# A nanobody against a HicA family toxin

The target is a HicA family toxin, the toxic partner in a bacterial toxin–antitoxin addiction module. The site spans a face of its β-strands and an adjacent helix. The binder is a 125-residue nanobody, numbered sequentially along its chain rather than by an antibody scheme.

Target sequence: MTRQQEILKKLRKAARSAGYTFEFSRSGGNHDIYDLDGVMIVVPRHRDINELTAVSIYKAAETKLGEKWWK

Starting nanobody: QVQLQESGGGLVQAGGSLRLSCAASGGTDAILAMGWFRQAPGKEREFVAASILFDGSTYYADSVRGRFTISRDNAKNTVYLEMNSLKPEDTAVYYCAAANAMPRNKFLESFINFWGQGTQVTVSS

A model of the two together, with the target as the first chain:
């Protein structure tokens, strides 16, 4: 299990390092939609996120942040 | 692992209607959007319609706008494509697609993470 806040922190830090914006866009039920420099991704609104979902979120950002950027 | 299962394809006469369904299973919590592509024989696969699952935003190719409607049932993790006023040019294999990310206002094939097996739609004159 990974904390949602840790996922968001990793995304924000990597985006800043790459010179990209990372901004909350809107809520959609139990999920929040974020805008990573023109690419939308979804993050579940749960305190704890299972490992497979966390990896799926990180992989969604690979088009902007690079292959396996979170490792 | 996410799996997508299409249904509802078939043979219909021009002017007729069909409804396609696509059910997603197997860890769908990171899916941002689901939608449809189609591929006619000898042609490139092309975008048809997409829905962002959580806010209900919808997007359509110009060739189907006004004739096709995408909708969703979040309780079943299912999207539907209602196809009305069908033309022979709509004949294709229709593929359900799901993406964990997408550029603003574009459901691009290069962002698709999961594909269905395809369902044939044939529109006869």
């Amino acid at each position: 299990m990974t904390r949602q806040q840790e996922i968001l922190k990793k995304l924000r830090k990597a985006a800043r390092s790459a010179g990209y914006t990372f901004e909350f866009s809107r809520s959609g039920g139990n999920h929040d939609i974020y805008d990573l420099d023109g690419v939308m991704i979804v993050v579940p609104r749960h305190r704890d996120i299972n490992e497979l979902t966390a990896v799926s979120i990180y992989k969604a950002a690979e088009t902007k942040l690079g292959e396996k950027w979170w490792k | 692992q996410v799996q997508l299962q299409e249904s509802g394809g078939g043979l219909v006469q021009a002017g007729g209607s069909l409804r396609l369904s696509c059910a997603a299973s197997g860890g769908t919590d990171a899916i941002l959007a689901m939608g449809w592509f189609r591929q006619a024989p000898g042609k490139e696969r092309e975008f048809v319609a997409a829905s962002i699952l959580f806010d209900g935003s919808t997007y359509y190719a110009d060739s189907v706008r006004g004739r096709f409607t995408i909708s969703r049932d979040n309780a079943k993790n299912t999207v539907y494509l209602e196809m009305n006023s069908l033309k022979p040019e709509d004949t294709a294999v229709y593929y359900c697609a799901a993406a964990n990310a997408m550029p603003r206002n574009k459901f691009l094939e290069s962002f698709i993470n999961f594909w269905g097996q395809g369902t044939q739609v044939t529109v006869s004159s």

All structures and outcomes here come from computational prediction and assessment of the interface, not from experiment. Each variant makes changes to the nanobody and is compared with the parent sequence, the best design up to that point.

## CDR1 and CDR2 at the strand face

With F54→Y in CDR2, predicted affinity falls. The phenylalanine lies against the toxin's G28, H31 and V42, whereas tyrosine shifts to its R26 and I33. Elsewhere, binder D29 loses its side-chain hydrogen bond to toxin H31, and binder I52 and M102 stop packing against toxin M40. The hydroxyl at the ring's tip probably suits the original spot poorly, and the change is dropped.

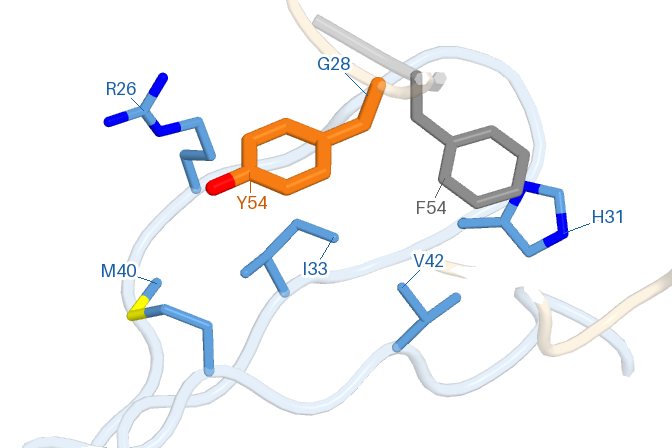
F54→Y, with the old side chain in gray, the new one in orange, and toxin residues including R26, H31, I33 and V42 in blue. In every panel, a dashed line is a polar contact in that particular model; some don't hold up in repeat predictions, and the text doesn't count them.

L32→I + N105→W ranks far lower. L32 in CDR1 rests on a hydrophobic patch formed by the toxin's I33, M40 and V42, while N105 in CDR3 only grazes M40. The variant has no reliable docked structure, so contacts cannot tell us whether the β-branched isoleucine, the bulky tryptophan or both are responsible. Neither is kept.

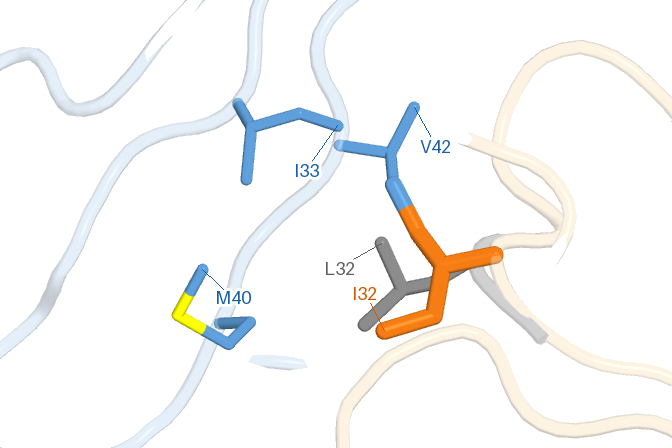
L32→I beside the toxin's I33, M40 and V42.

D55→E in CDR2 is predicted to stabilize the complex. Aspartate already forms a salt bridge with the toxin's R26. Glutamate keeps it and also packs against that arginine and toxin I33, so the extra methylene seems to add contact surface while preserving the charge pair. E55 enters the parent sequence.

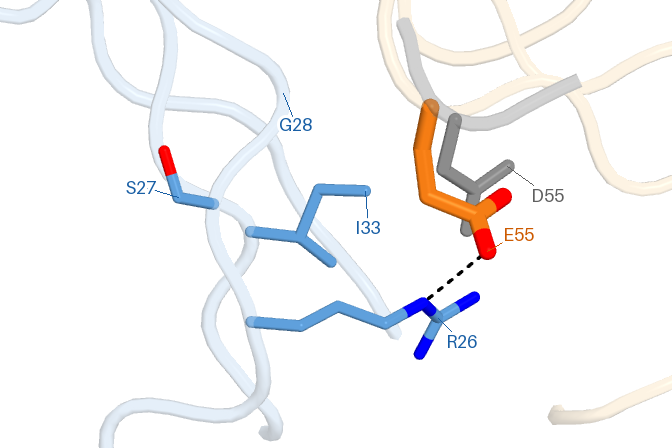
D55→E near the toxin's R26 and I33.

T28→Y in CDR1 leaves predicted affinity about where it was. Neither side chain makes a persistent contact with the toxin, and binder D29 loses its packing against toxin P44. The ring apparently finds no partner, and threonine stays.

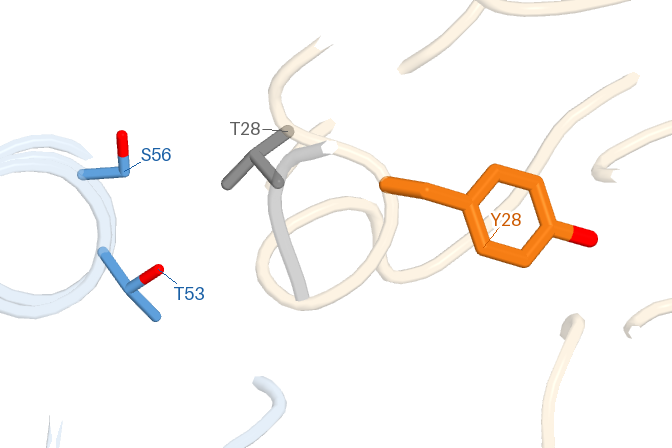
T28→Y with the toxin's T53 and S56.

## The helix and the edge of the sheet

Predicted affinity rises with A30→V + F54→W + N100→R. In CDR1, alanine touches only the toxin's S56, while valine also reaches P44 and I57, as a slightly larger nonpolar group might. Tryptophan keeps the phenylalanine's partners, toxin G28, H31 and V42. In CDR3, arginine retains the asparagine's contact with toxin A60 and adds K59, perhaps because packing along its long side chain offsets the like charges. Binder I52 and A101 lose contact with toxin M40 and A60, respectively. This variant cannot apportion the credit, and all three changes are carried forward.

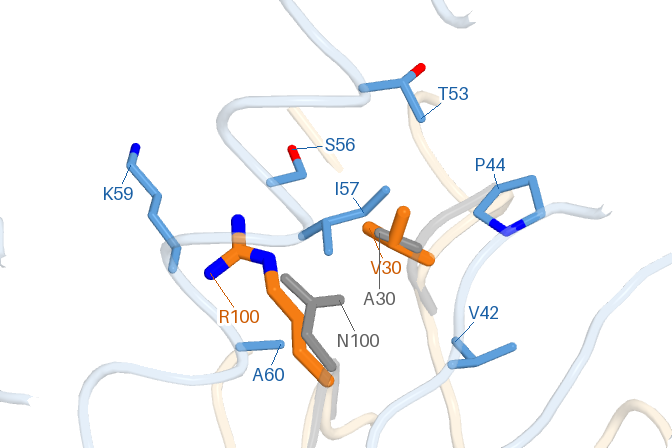
N100→R and A30→V against the toxin's P44, S56, I57, K59 and A60.

On the new parent sequence, T28→Y ranks about level. The position still has no lasting hold on the toxin, while binder V30 slips off toxin I57 and binder W54 off toxin G28. The change is set aside again.

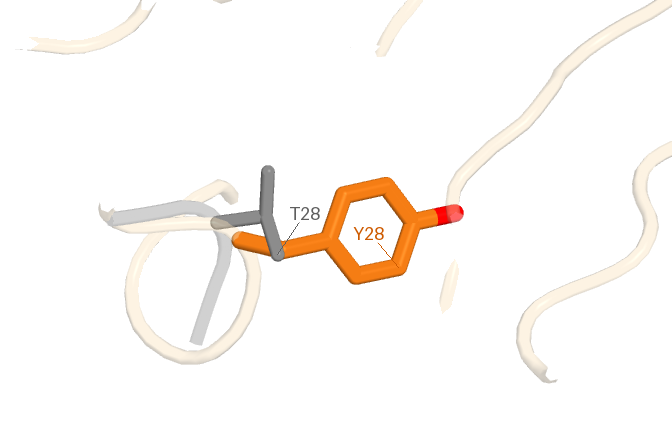
T28→Y, with no toxin residue close enough to be drawn.

V30→Q + I52→E is expected to reduce affinity. Glutamine keeps only the toxin's S56, giving up the nonpolar P44 and I57. In CDR2, glutamate replaces a barely engaged isoleucine and forms a salt bridge with toxin R26, but binder E55 loses its own bridge and its packing on R26 and I33. The two acids may be competing for one arginine. New contacts, including a backbone hydrogen bond between binder W54 and toxin R26, evidently do not compensate. Either change could carry the cost, and both are discarded.

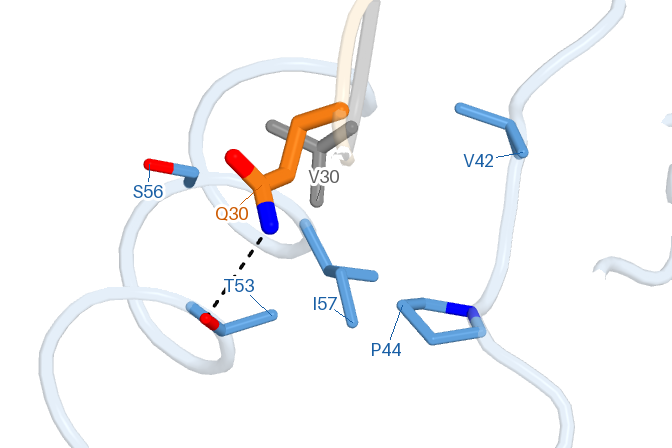
V30→Q among the toxin's P44, S56 and I57.

## Across the strand face

I52→L + R104→W + F111→L makes little difference to predicted affinity. Leucine at 52 settles on the toxin's M40. In the parent sequence, R104 of CDR3 shares a backbone hydrogen bond with toxin G38 but sits near the like-charged R26. Tryptophan loses that bond, spreads over toxin S25, R26, I33, D35 and M40, and hydrogen-bonds to D35.

Further along CDR3, F111 packs against toxin V39 and T63, whereas leucine only brushes T63. Binder L32 also loses toxin I33, and binder M102 its packing on toxin M40. Gains and losses may cancel, and the parent sequence stands.

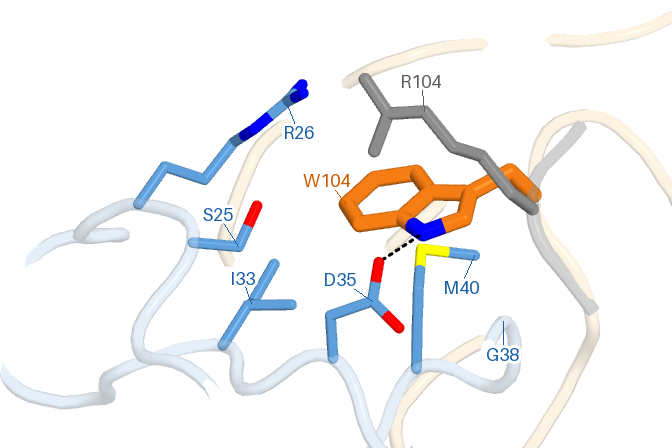
R104→W over the toxin's S25, R26, I33, D35 and M40.

The reversion W54→F ranks much the same as the parent sequence. Both rings cover the toxin's G28, H31 and V42, and binder I52 and A101 regain their contacts with toxin M40 and A60. W54 stays, but the earlier three-change gain probably owes more to V30, R100 or both.

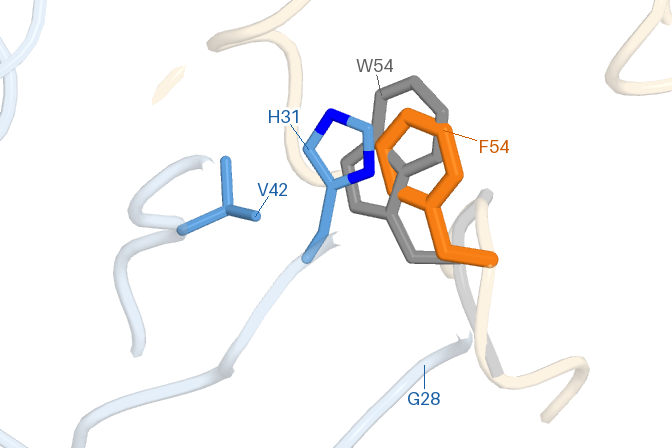
W54→F against the toxin's G28, H31 and V42.

Predicted affinity falls steeply with L32→F + I52→L + R100→K. Phenylalanine occupies the same patch as leucine, toxin I33, M40 and V42, and L52 of the binder makes no stable contact. Lysine keeps the arginine's charge but only skims toxin K59 and A60. CDR1 also rearranges: D29 trades its hydrogen bonds to toxin H31 for one to S56, the T28 backbone bonds to toxin T53, and V30 leaves toxin S56 and picks up V42. Either the looser helix contact or the loop shift could matter, and none of the changes is retained.

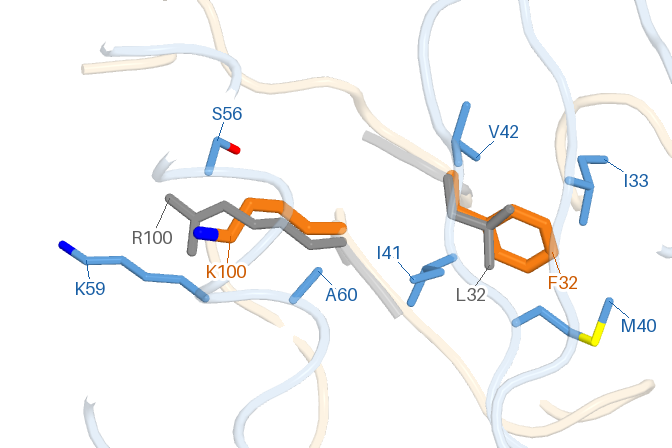
R100→K and L32→F with the toxin's I33, M40, V42, K59 and A60.

## CDR1 between strand and helix

D29→Q has no appreciable effect on predicted affinity. Aspartate hydrogen-bonds to the toxin's H31 through both backbone and side chain, and packs on its P44. Glutamine keeps only the backbone bond, which suggests that the side-chain contacts contribute little. It is not adopted.

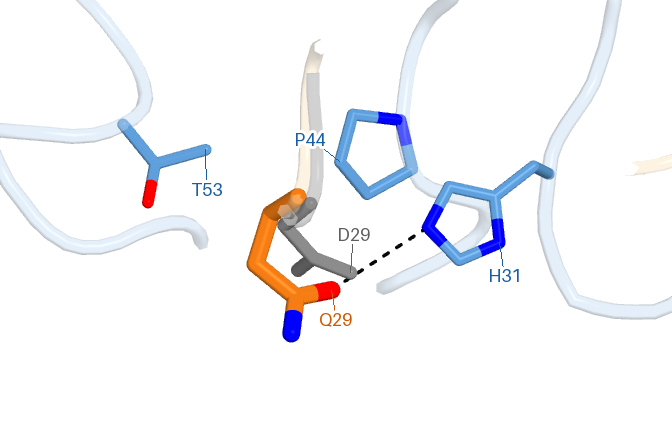
D29→Q near the toxin's H31 and P44.

L32→F alone ranks about even with the parent sequence and is not kept. The ring covers toxin I33, M40 and V42 just as leucine does. Binder D29 again loses its bonds to toxin H31, while CDR1 gains contacts with the toxin's L52 and S56.

Because a similar loop shift is tolerated here, the earlier steep fall more likely involves R100→K, I52→L or the combination. Lysine is the stronger suspect, since I52→L also appears in a variant that ranks level, but neither is tested alone.

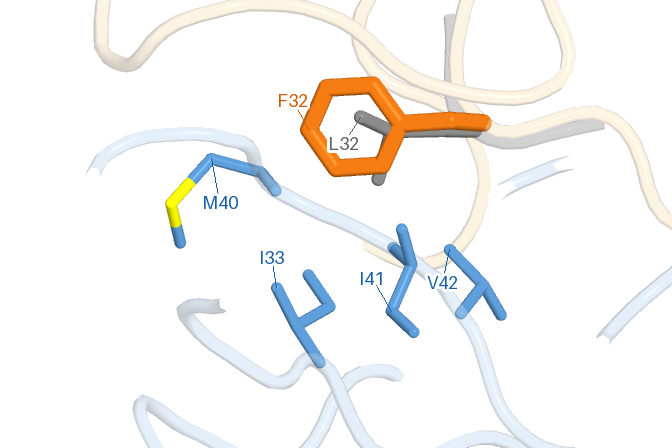
L32→F on the toxin's I33, M40 and V42.

With D29→L + V30→A, predicted affinity holds steady. Leucine abandons the toxin's H31 and P44 for its L52 and T53. Alanine keeps toxin S56 and I57 but loses P44, and binder A101 returns to toxin A60. The new packing may make up for the lost bonds, and the parent sequence is unchanged.

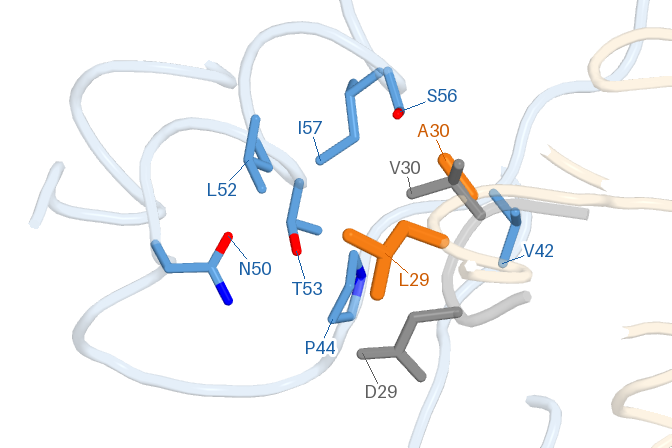
V30→A and D29→L with the toxin's P44, L52, T53, S56 and I57.

D29→N ranks neither higher nor lower to any real degree. Like glutamine, asparagine preserves just the backbone hydrogen bond to toxin H31. The negative charge appears dispensable, though removing it brings no gain here, and D29 remains.

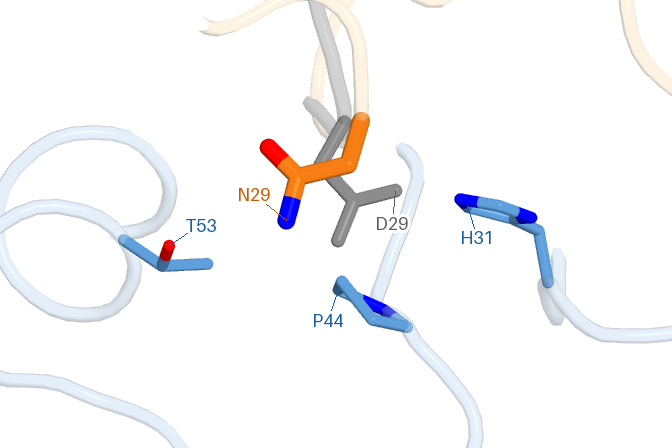
D29→N beside the toxin's H31 and P44.

T28→L + D29→T is expected to enhance affinity. Leucine, like the threonine it replaces, has no consistent toxin contact. T29 keeps the backbone bond to toxin H31 and, unlike glutamine or asparagine, the packing against P44, although the side-chain hydrogen bond is gone. Binder A101 regains toxin A60, while binder V30 loses toxin I57. These contacts do not clearly explain the gain; a better-seated loop is one possibility. Both changes join the parent sequence.

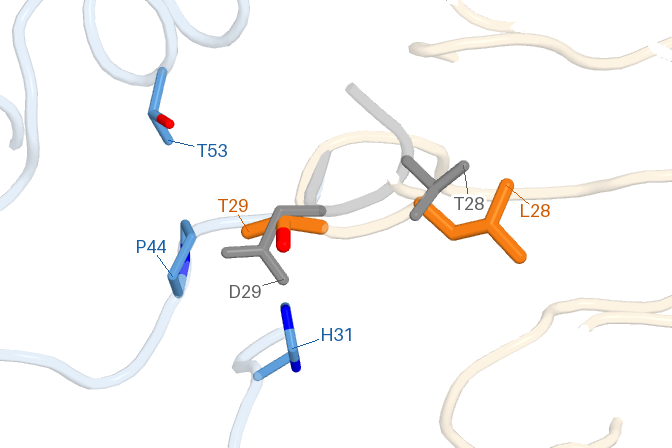
D29→T and T28→L with the toxin's H31, P44 and T53.

## CDR3 along the helix

R100→Y + F111→Y is predicted to destabilize the complex severely. Y100 packs against the toxin's S56 and A60 but loses K59, so the like-charge pairing disappears along with that contact. Y111 keeps the phenylalanine's partners, toxin V39 and T63, and binder V30 recovers toxin I57. The contacts hardly account for so large a fall. Losing the arginine or burying a hydroxyl at 111 could each contribute, and neither change is kept.

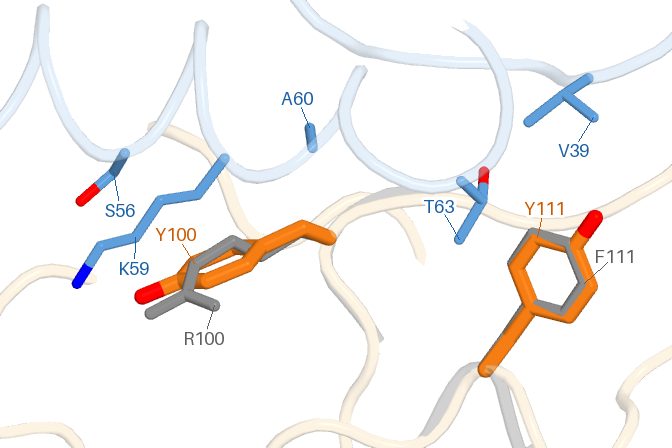
R100→Y and F111→Y against the toxin's V39, S56, K59, A60 and T63.

## The resulting interface

The best design carries T28→L + D29→T + A30→V + F54→W + D55→E + N100→R. It ranks far higher than the starting nanobody, and its interface is predicted with confidence.

Final nanobody: QVQLQESGGGLVQAGGSLRLSCAASGGLTVILAMGWFRQAPGKEREFVAASILWEGSTYYADSVRGRFTISRDNAKNTVYLEMNSLKPEDTAVYYCAAARAMPRNKFLESFINFWGQGTQVTVSS

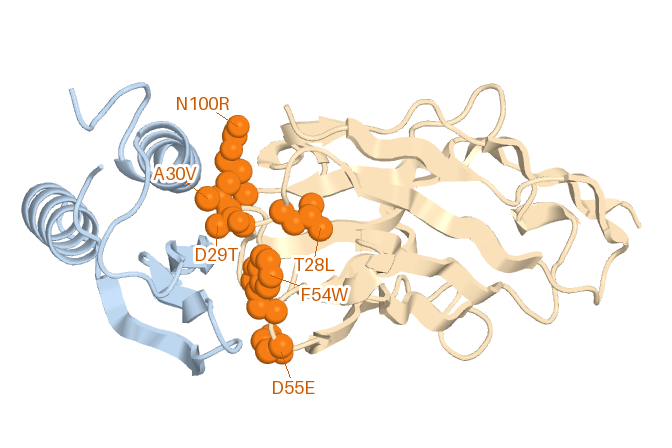
The whole final complex, with the toxin in pale blue, the nanobody in pale orange and the side chains that differ from the start as orange spheres.

On the strand face, the predictions favor leucine or phenylalanine at binder position 32, over toxin I33, M40 and V42, and tryptophan or phenylalanine at 54, against toxin G28, H31 and V42. At 55 they prefer glutamate to aspartate as the partner for toxin R26. CDR3 holds the edge of the sheet through backbone hydrogen bonds from M102 to toxin M40 and from R104 to toxin G38. R104 also forms a salt bridge with toxin D35 in the final model.

Toward the helix, they favor a small nonpolar residue at 30, arginine at 100 despite the nearby toxin K59, and phenylalanine at 111 against toxin V39 and T63. Position 29 is permissive, with threonine alongside L28 ranking best.

The clearest change to avoid is tyrosine at 54. Isoleucine at 32, tryptophan at 105, glutamine at 30, a second acid at 52, lysine or tyrosine at 100, and tyrosine at 111 also call for caution, though each appears only in a combination that lowers predicted affinity.